User: The target is adenylate kinase from Actinomycetes.

Target sequence: MIYLIGGPPRVGKSTLAWMLLDRAGLPGCPTDALVSMLQRAAPEHGVRHGTHPDKAVPAQPFLIEFIRASAEALDDSDPEDGYVIEGDIVTPAAATAAAGLGLPLASVFLGNAKLTPEHLRTAPDWLEGADDTTYREIATWVRDQSTALREACAVSGHVYIELGTGDTQGLERAYSTLVEWT

Starting binder: SKEEAEKEIGALFEAAEMNMKAAKKGGKNAEKFKEFAEIYLNFVIKIAEKYGDEESLKRAKEMLKELEKI

Backbone model:
């Protein structure tokens, strides 16, 4: 099964992916690695890192191919085989398109519509050393994308989970949603 | 730019680490996960060489040696 985890940055996607690896032995790939390779190898396609609203659109054909190739690499004789694909280019539209190809998918979409700059400062990660304006801009971006994602999931029938900072119960629900998908 | 290269390298290292950990657990797909990790690490080397990032270059080469032992 291919396990899809979508959502804006800093909402717990990577944490959930590592939980799936550590607990269920499911390998995965952050789609930021795919973006890095495309940005370097084929920049003419416009796939690049950033918080741009059009990031996912040029990436979608490559993401669908990556999902399909990953599914083909799984051993169809072992129903416990799986691969995790997580990132902000994993959209409800991409999950719907991949499901339309008949691929065995489980998906969850994470957001934090209440994320604050203070929450980002407790674990700066790639924001280390950024100014206050950058922290506010990223927090606003994540909140706006989370709100839009929640509505897109409601319309399309995809699972959205609101994860507040440090929300371990929400992470457990997201984990159970994926591993119990059947 | 150098900042973009650092973000690109970070994402590729994370992908490599996830696939190496899965390969170390063994199983029938271990060789495929080694291949994925190798692809990501070779991309790190290419970027690190272009931007003179000696620390990332050394780390990627060390991880490739570790990968061969799996």
């Amino acid at each position: 099964m291919i396990y899809l985890i979508g959502g804006p940055p800093r909402v717990g996607k990577s944490t959930l992916a590592w939980m799936l690896l550590d607990r269920a032995g499911l390998p995965g790939c952050p789609t930021d690695a795919l973006v890095s390779m495309l940005q370097r190898a084929a920049p003419e396609h416009g796939v690049r890192h950033g918080t741009h609203p059009d990031k996912a659109v040029p990436a979608q054909p490559f993401l669908i191919e990556f999902i399909r190739a990953s599914a083909e690499a799984l051993d169809d004789s072992d129903p416990e085989d799986g691969y995790v694909i997580e990132g902000d280019i994993v959209t409800p539209a991409a999950a719907t398109a991949a499901a339309g190809l008949g691929l065995p998918l489980a998906s969850v979409f994470l957001g934090n519509a209440k994320l604050t700059p203070e929450h980002l400062r407790t674990a700066p990660d790639w924001l280390e050393g950024a100014d206050d304006t950058t922290y506010r801009e990223i927090a606003t971006w994540v909140r706006d994308q989370s709100t839009a994602l929640r509505e897109a999931c409601a319309v399309s029938g995809h699972v959205y989970i609101e994860l507040g900072t440090g929300d371990t119960q929400g992470l457990e629900r997201a984990y159970s949603t994926l591993v119990e998908w059947t | 730019s150098k900042e973009e290269a650092e973000k690109e390298i970070g994402a590729l290292f994370e992908a490599a680490e996830m696939n190496m950990k899965a390969a170390k657990k063994g199983g029938k797909n271990a060789e495929k996960f080694k291949e994925f990790a190798e692809i990501y690490l070779n991309f790190v080397i290419k970027i690190a060489e272009k931007y003179g990032d000696e620390e990332s270059l050394k780390r990627a080469k060390e991880m490739l040696k570790e990968l061969e032992k799996i």

Expert: All structures and binding changes here are computed predictions, not laboratory measurements.

User: The first trial is E8Q/F43L. Binder Glu8 hydrogen-bonds to target Ser36 and Gln39 and salt-bridges Arg40; binder Phe43 touches target Met37. Do the swaps leave binding intact?

Expert: No, they severely impair predicted binding, and no reliable complex emerges. Losing the salt bridge may contribute. The starting design remains the reference, the best so far, on which each trial builds.

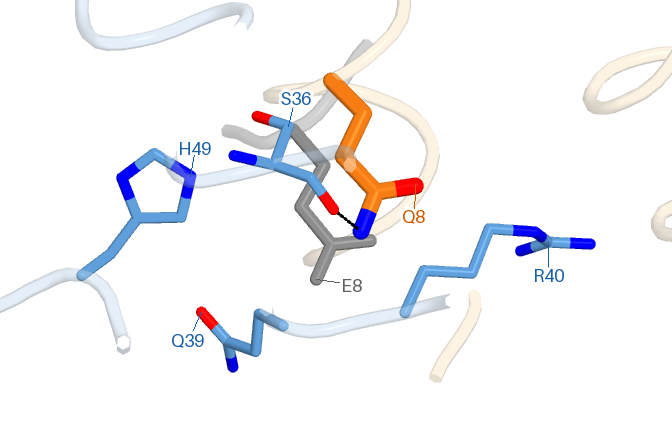
E8Q near target Ser36, Gln39 and Arg40, with the old side chain gray, the new one orange and target residues blue. Here and below, any dashes link polar atoms that lie close in one sampled model; only those that persist from model to model count as bonds in the text.

User: K7N/F43L changes the binder's contacts with target His49 and Met37, respectively. Tell me plainly whether it helps or harms binding.

Expert: It harms predicted binding, leaving the pose uncertain. F43L is shared with the previous trial, making it a suspect, though it is not isolated.

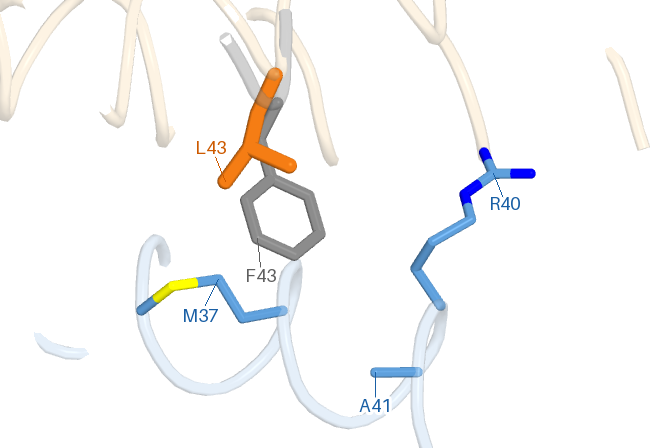
F43L near target Met37 and Arg40.

User: Binder Ala22 touches target Pro27, and binder Tyr51 hydrogen-bonds to target Arg40. Good or bad for binding: A22W/Y51E?

Expert: Very bad, as modelled. There is no dependable pose to inspect, but tryptophan may be too bulky for alanine's place.

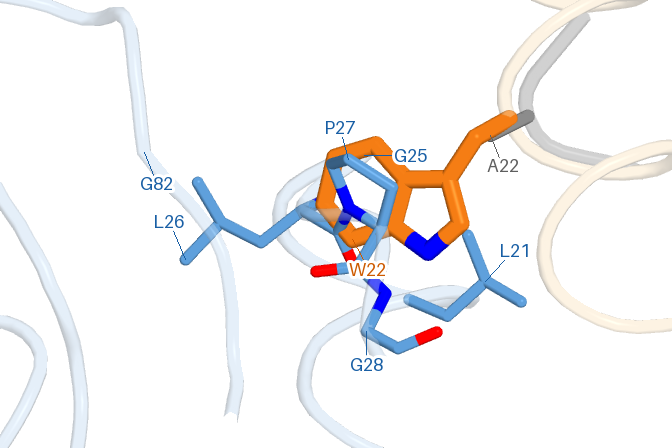
A22W, overlaid on the reference pose, near target Leu21 and Pro27.

User: Would E8V/F43Q, again altering contacts with target Arg40 and Met37, be considered affinity-maturing?

Expert: No, predicted affinity erodes sharply, with no convincing docking. Giving up both a charge pair and a hydrophobic contact is a plausible cause.

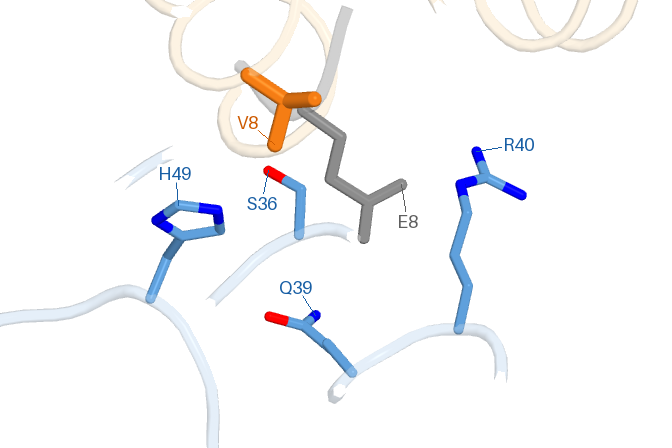
E8V near target Ser36 and Arg40.

User: Binder Lys25 hydrogen-bonds to target Leu21's backbone, and binder Phe33 rests against target Pro27 and Tyr83. Does K25F/F33Y leave binding intact?

Expert: Yes, and predicted binding improves greatly. Binder Phe25 lies against target Gly25, while binder Tyr33 keeps the old ring's contacts and adds target Leu74. Binder Asn29 and Lys32 also reach that leucine, so broader packing may explain the gain. Both swaps enter the reference.

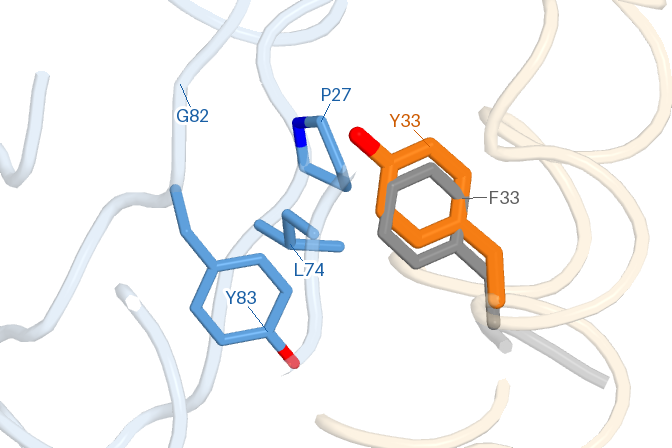
F33Y near target Pro27, Leu74 and Tyr83.

User: E8K/A22F/K28D changes the binder's partners for target Arg40 and Pro27, plus its loop residue Lys28, which salt-bridges target Asp81. Plainly, does it help or harm?

Expert: It harms predicted binding badly, and no trustworthy pose remains. Both charge reversals could turn attraction into repulsion, and phenylalanine may crowd the interface.

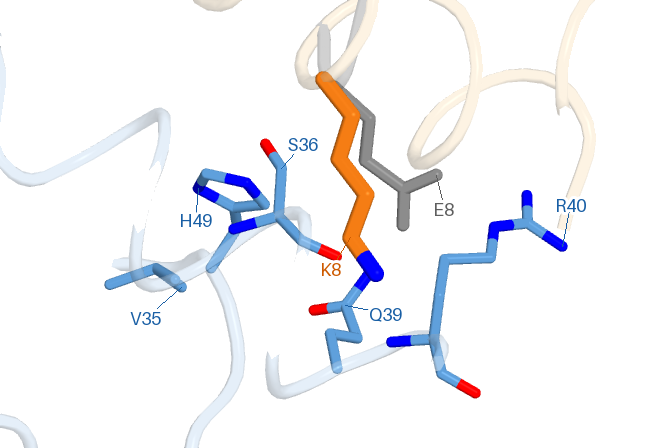
E8K, overlaid on the reference pose, near target Ser36 and Arg40.

User: Binder Glu4 salt-bridges target Arg48, binder Ala15 touches target Pro30, and binder Glu17 grazes target Trp18. Good or bad: E4F/A15S/E17D?

Expert: Bad, the prediction says. The new phenylalanine meets target His49, Gly50 and Trp126, the serine meets target Cys29, and the aspartate meets target Trp18. These contacts may not repay losing Glu4's salt bridge and burying a polar hydroxyl.

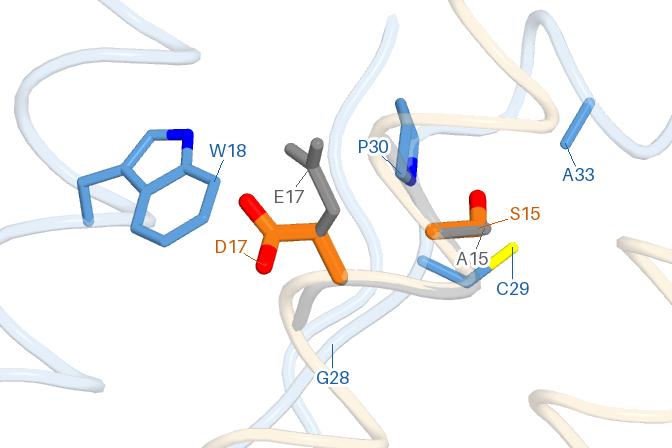
A15S/E17D near target Trp18, Cys29 and Pro30.

User: Binder Glu14 hydrogen-bonds to target Ser14 and Trp18, while target Arg40 pairs with binder Glu8 and sits near like-charged binder Lys50. Would E8Q/E14N/K50M mature affinity?

Expert: No, it erodes predicted affinity. The glutamine hydrogen-bonds to target Arg40 without a charge pair, and the methionine only brushes it. The asparagine loses both of Glu14's hydrogen bonds. Those losses probably outweigh any relief from repulsion.

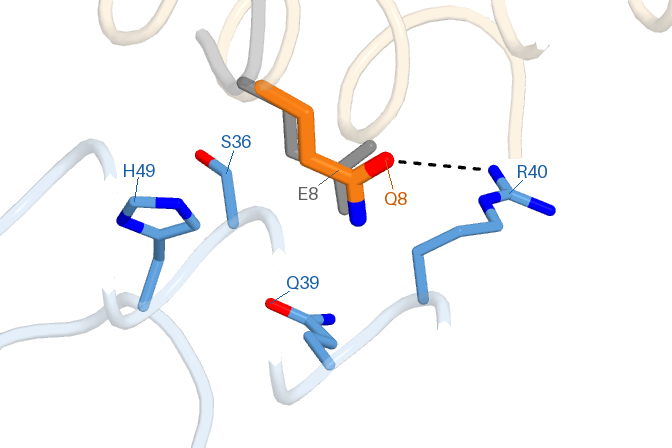
E8Q near target Ser36, Gln39 and Arg40.

User: Binder Asn19 hydrogen-bonds to the target's Tyr83 and Gly28 backbone, and binder Asn29 to the target's Asp75 backbone. Does N19G/N29V leave binding intact?

Expert: No, modelled binding is greatly impaired, and the binder's placement becomes uncertain. Neither replacement can make side-chain hydrogen bonds, which likely matters.

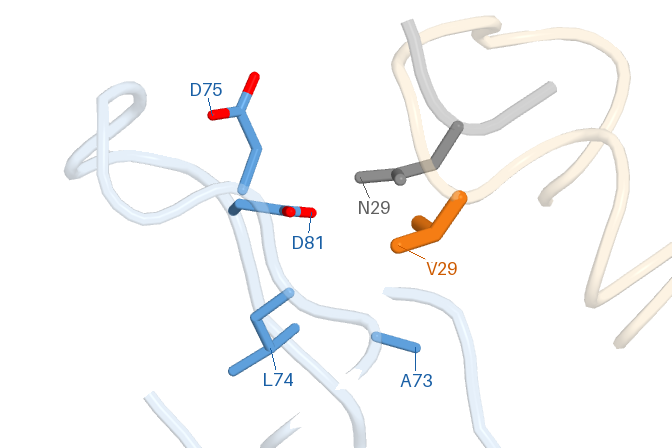
N29V near target Leu74 and Asp75.

User: E8D/I39F shortens the binder's acid facing target Arg40 and replaces binder Ile39, which has no consistent target contact. Does it help or harm?

Expert: It helps predicted binding. Binder Asp8 keeps the salt bridge and hydrogen-bonds to target Ser36 and His49, while binder Phe39 reaches target Met37. Either could explain the gain, which comes despite binder Tyr51 letting go of target Arg40. Both swaps join the reference.

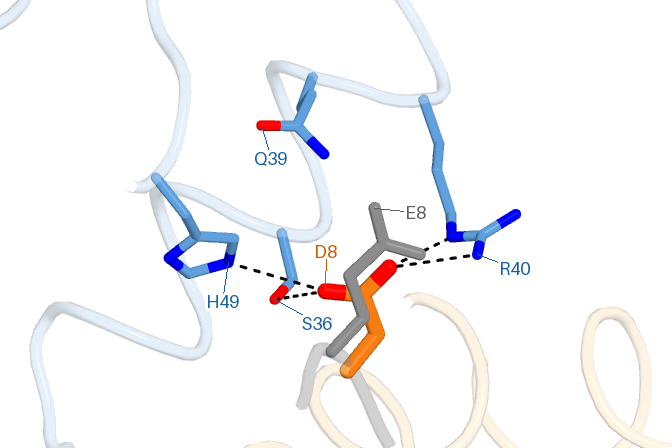
E8D near target Ser36, Arg40 and His49.

User: Binder Glu14 bonds to target Ser14 and Trp18, binder Asn19 bonds to target Gly28 and Tyr83, and binder Phe25 touches target Gly25. Good or bad: E14Y/N19H/F25I?

Expert: Neither, by prediction, so the reference stays. The tyrosine hydrogen-bonds to target Glu86, the histidine keeps the bond to target Tyr83, and the isoleucine touches target Leu21. New contacts seem to balance lost ones.

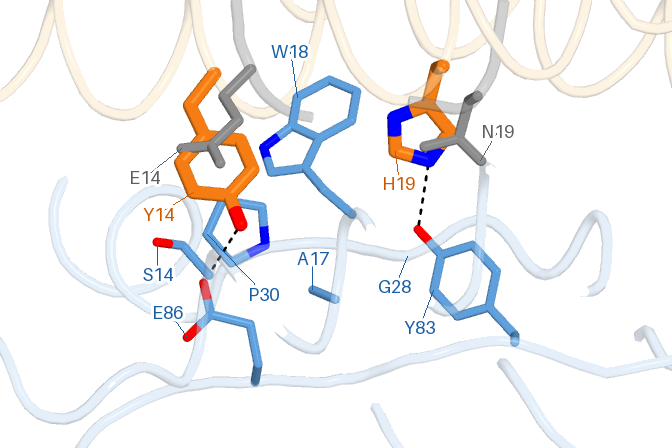
E14Y/N19H near target Trp18, Tyr83 and Glu86.

User: Binder Ala11 touches target Asp32 and Ala33, binder Lys21 touches target Leu21 and salt-bridges Asp22, and binder Tyr40 contacts target Cys29 and Met37. Is A11I/K21Y/Y40M affinity-maturing?

Expert: No, computed affinity drops steeply. The replacements retain those partners except target Asp22 and Cys29. Crowding by isoleucine or loss of the ring at binder position 40 might contribute, but the contacts hardly explain so large a drop.

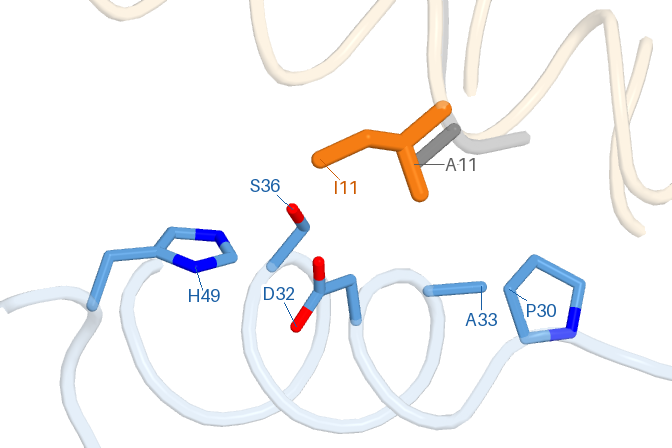
A11I near target Asp32 and Ala33.

User: Binder Met18 nestles against target Ala17, Trp18 and Leu21, and binder Lys21 pairs with target Asp22. Does M18G/K21R leave binding intact?

Expert: No, it impairs predicted binding. Arginine preserves lysine's contacts, but glycine gives up most of methionine's packing, and binder Glu14 loses its hydrogen bonds. Glycine, which also tends to destabilize helices, is the likelier cause.

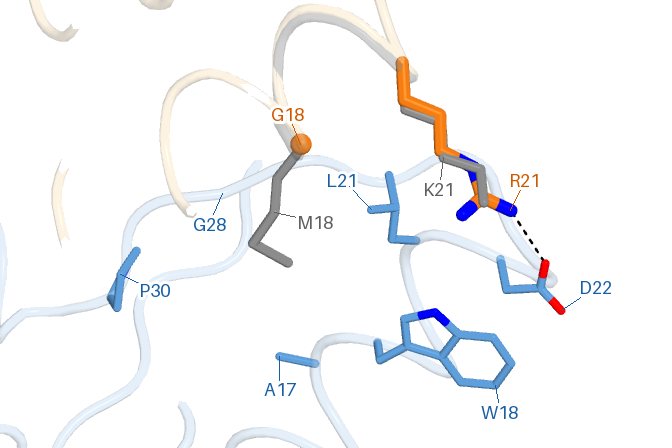
M18G/K21R near target Trp18, Leu21 and Asp22.

User: A15L/M18Y enlarges the binder's alanine against target Pro30 and its methionine against target Trp18. Tell me plainly whether it helps or harms.

Expert: It is predicted to harm binding greatly, with no credible complex. The larger side chains may not fit where the binder's first helix lies close to the target.

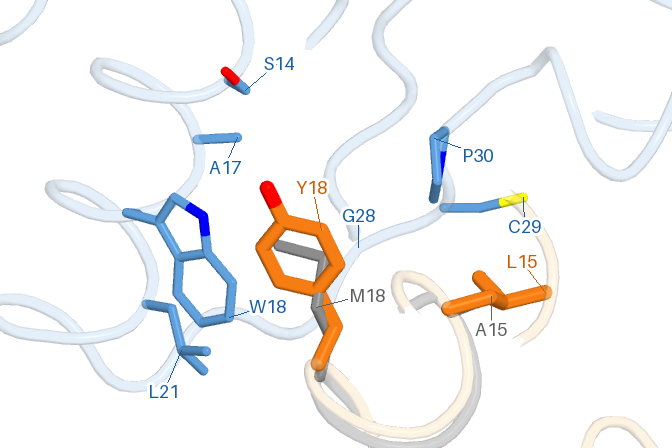
A15L/M18Y near target Ala17, Trp18 and Pro30.

User: Binder Lys21 contacts target Leu21 and Asp22, binder Ala22 touches target Pro27, and the binder's loop residue Gly27 has no stable partner. Good or bad: K21I/A22G/G27T?

Expert: Good, as modelled, and all three enter the reference. Binder Ile21 packs against target Trp18 and Leu21, and binder Glu17 also settles against that tryptophan. The glycine and threonine only skim the target. Hydrophobic packing may more than replace the salt bridge, though no swap is isolated.

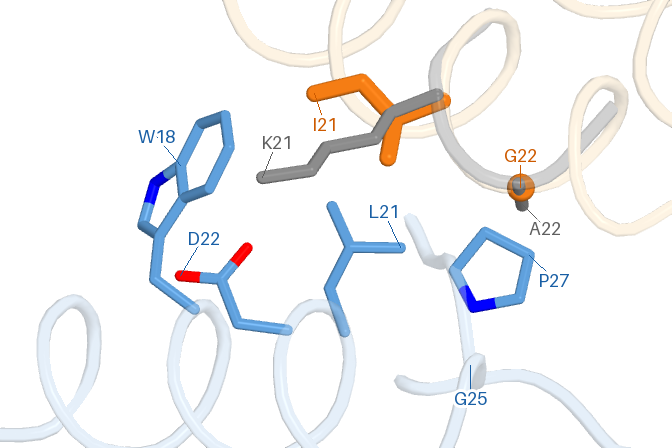
K21I/A22G near target Trp18, Leu21 and Pro27.

User: Binder Glu17 touches target Trp18, binder Asn19 bonds to target Gly28 and Tyr83, and binder Phe36 contacts target Leu74 and Tyr83. Would E17L/N19E/F36Q mature affinity?

Expert: No, expected affinity erodes heavily. The leucine still touches target Trp18, and the glutamate and glutamine both hydrogen-bond to target Tyr83. However, the bond to target Gly28's backbone and the aromatic packing disappear, probably at considerable cost.

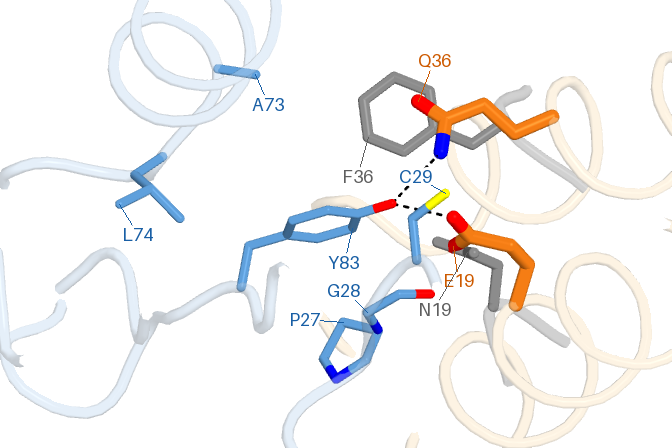
N19E/F36Q near target Gly28, Leu74 and Tyr83.

User: Which design comes out best overall?

Expert: The one carrying E8D/K21I/A22G/K25F/G27T/F33Y/I39F. It is predicted to bind far better than the start, with a confidently modelled interface.

Final binder: SKEEAEKDIGALFEAAEMNMIGAKFGTKNAEKYKEFAEFYLNFVIKIAEKYGDEESLKRAKEMLKELEKI

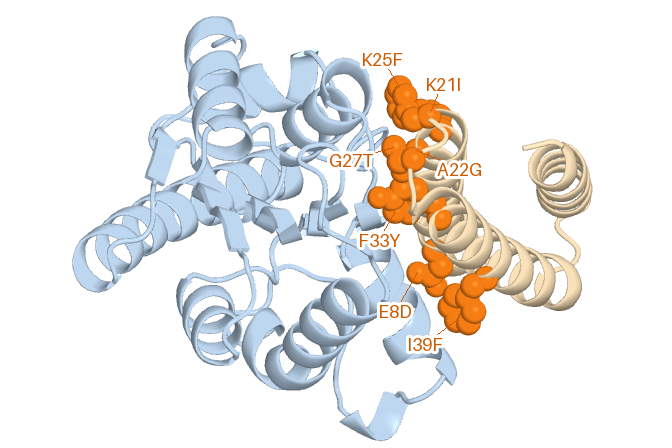
The final complex, with the target pale blue, the binder pale orange and side chains that differ from the start as orange spheres.

User: What does this target want from a binder?

Expert: The swaps come in groups, so individual preferences are inferences. On the binder's first helix, the predictions favor an acid at 8 for target Arg40, small residues at 11, 15 and 22, and hydrophobic ones at 18, 21 and 25 along the target's Trp18-to-Gly25 stretch. They also favor a long hydrogen-bonding side chain at 14 and a neutral hydrogen-bonding one at 19.

On the second helix, they favor Asn29 for the target's Asp75 backbone, aromatics at 33 and 36 for target Leu74 and Tyr83, and aromatics at 39, 40 and 43 around target Met37.

They disfavor removing the acid at binder position 8, placing an acid at 28 beside the target's acidic loop, enlarging the small residues, and stripping the packing at 18 or the second helix's rings.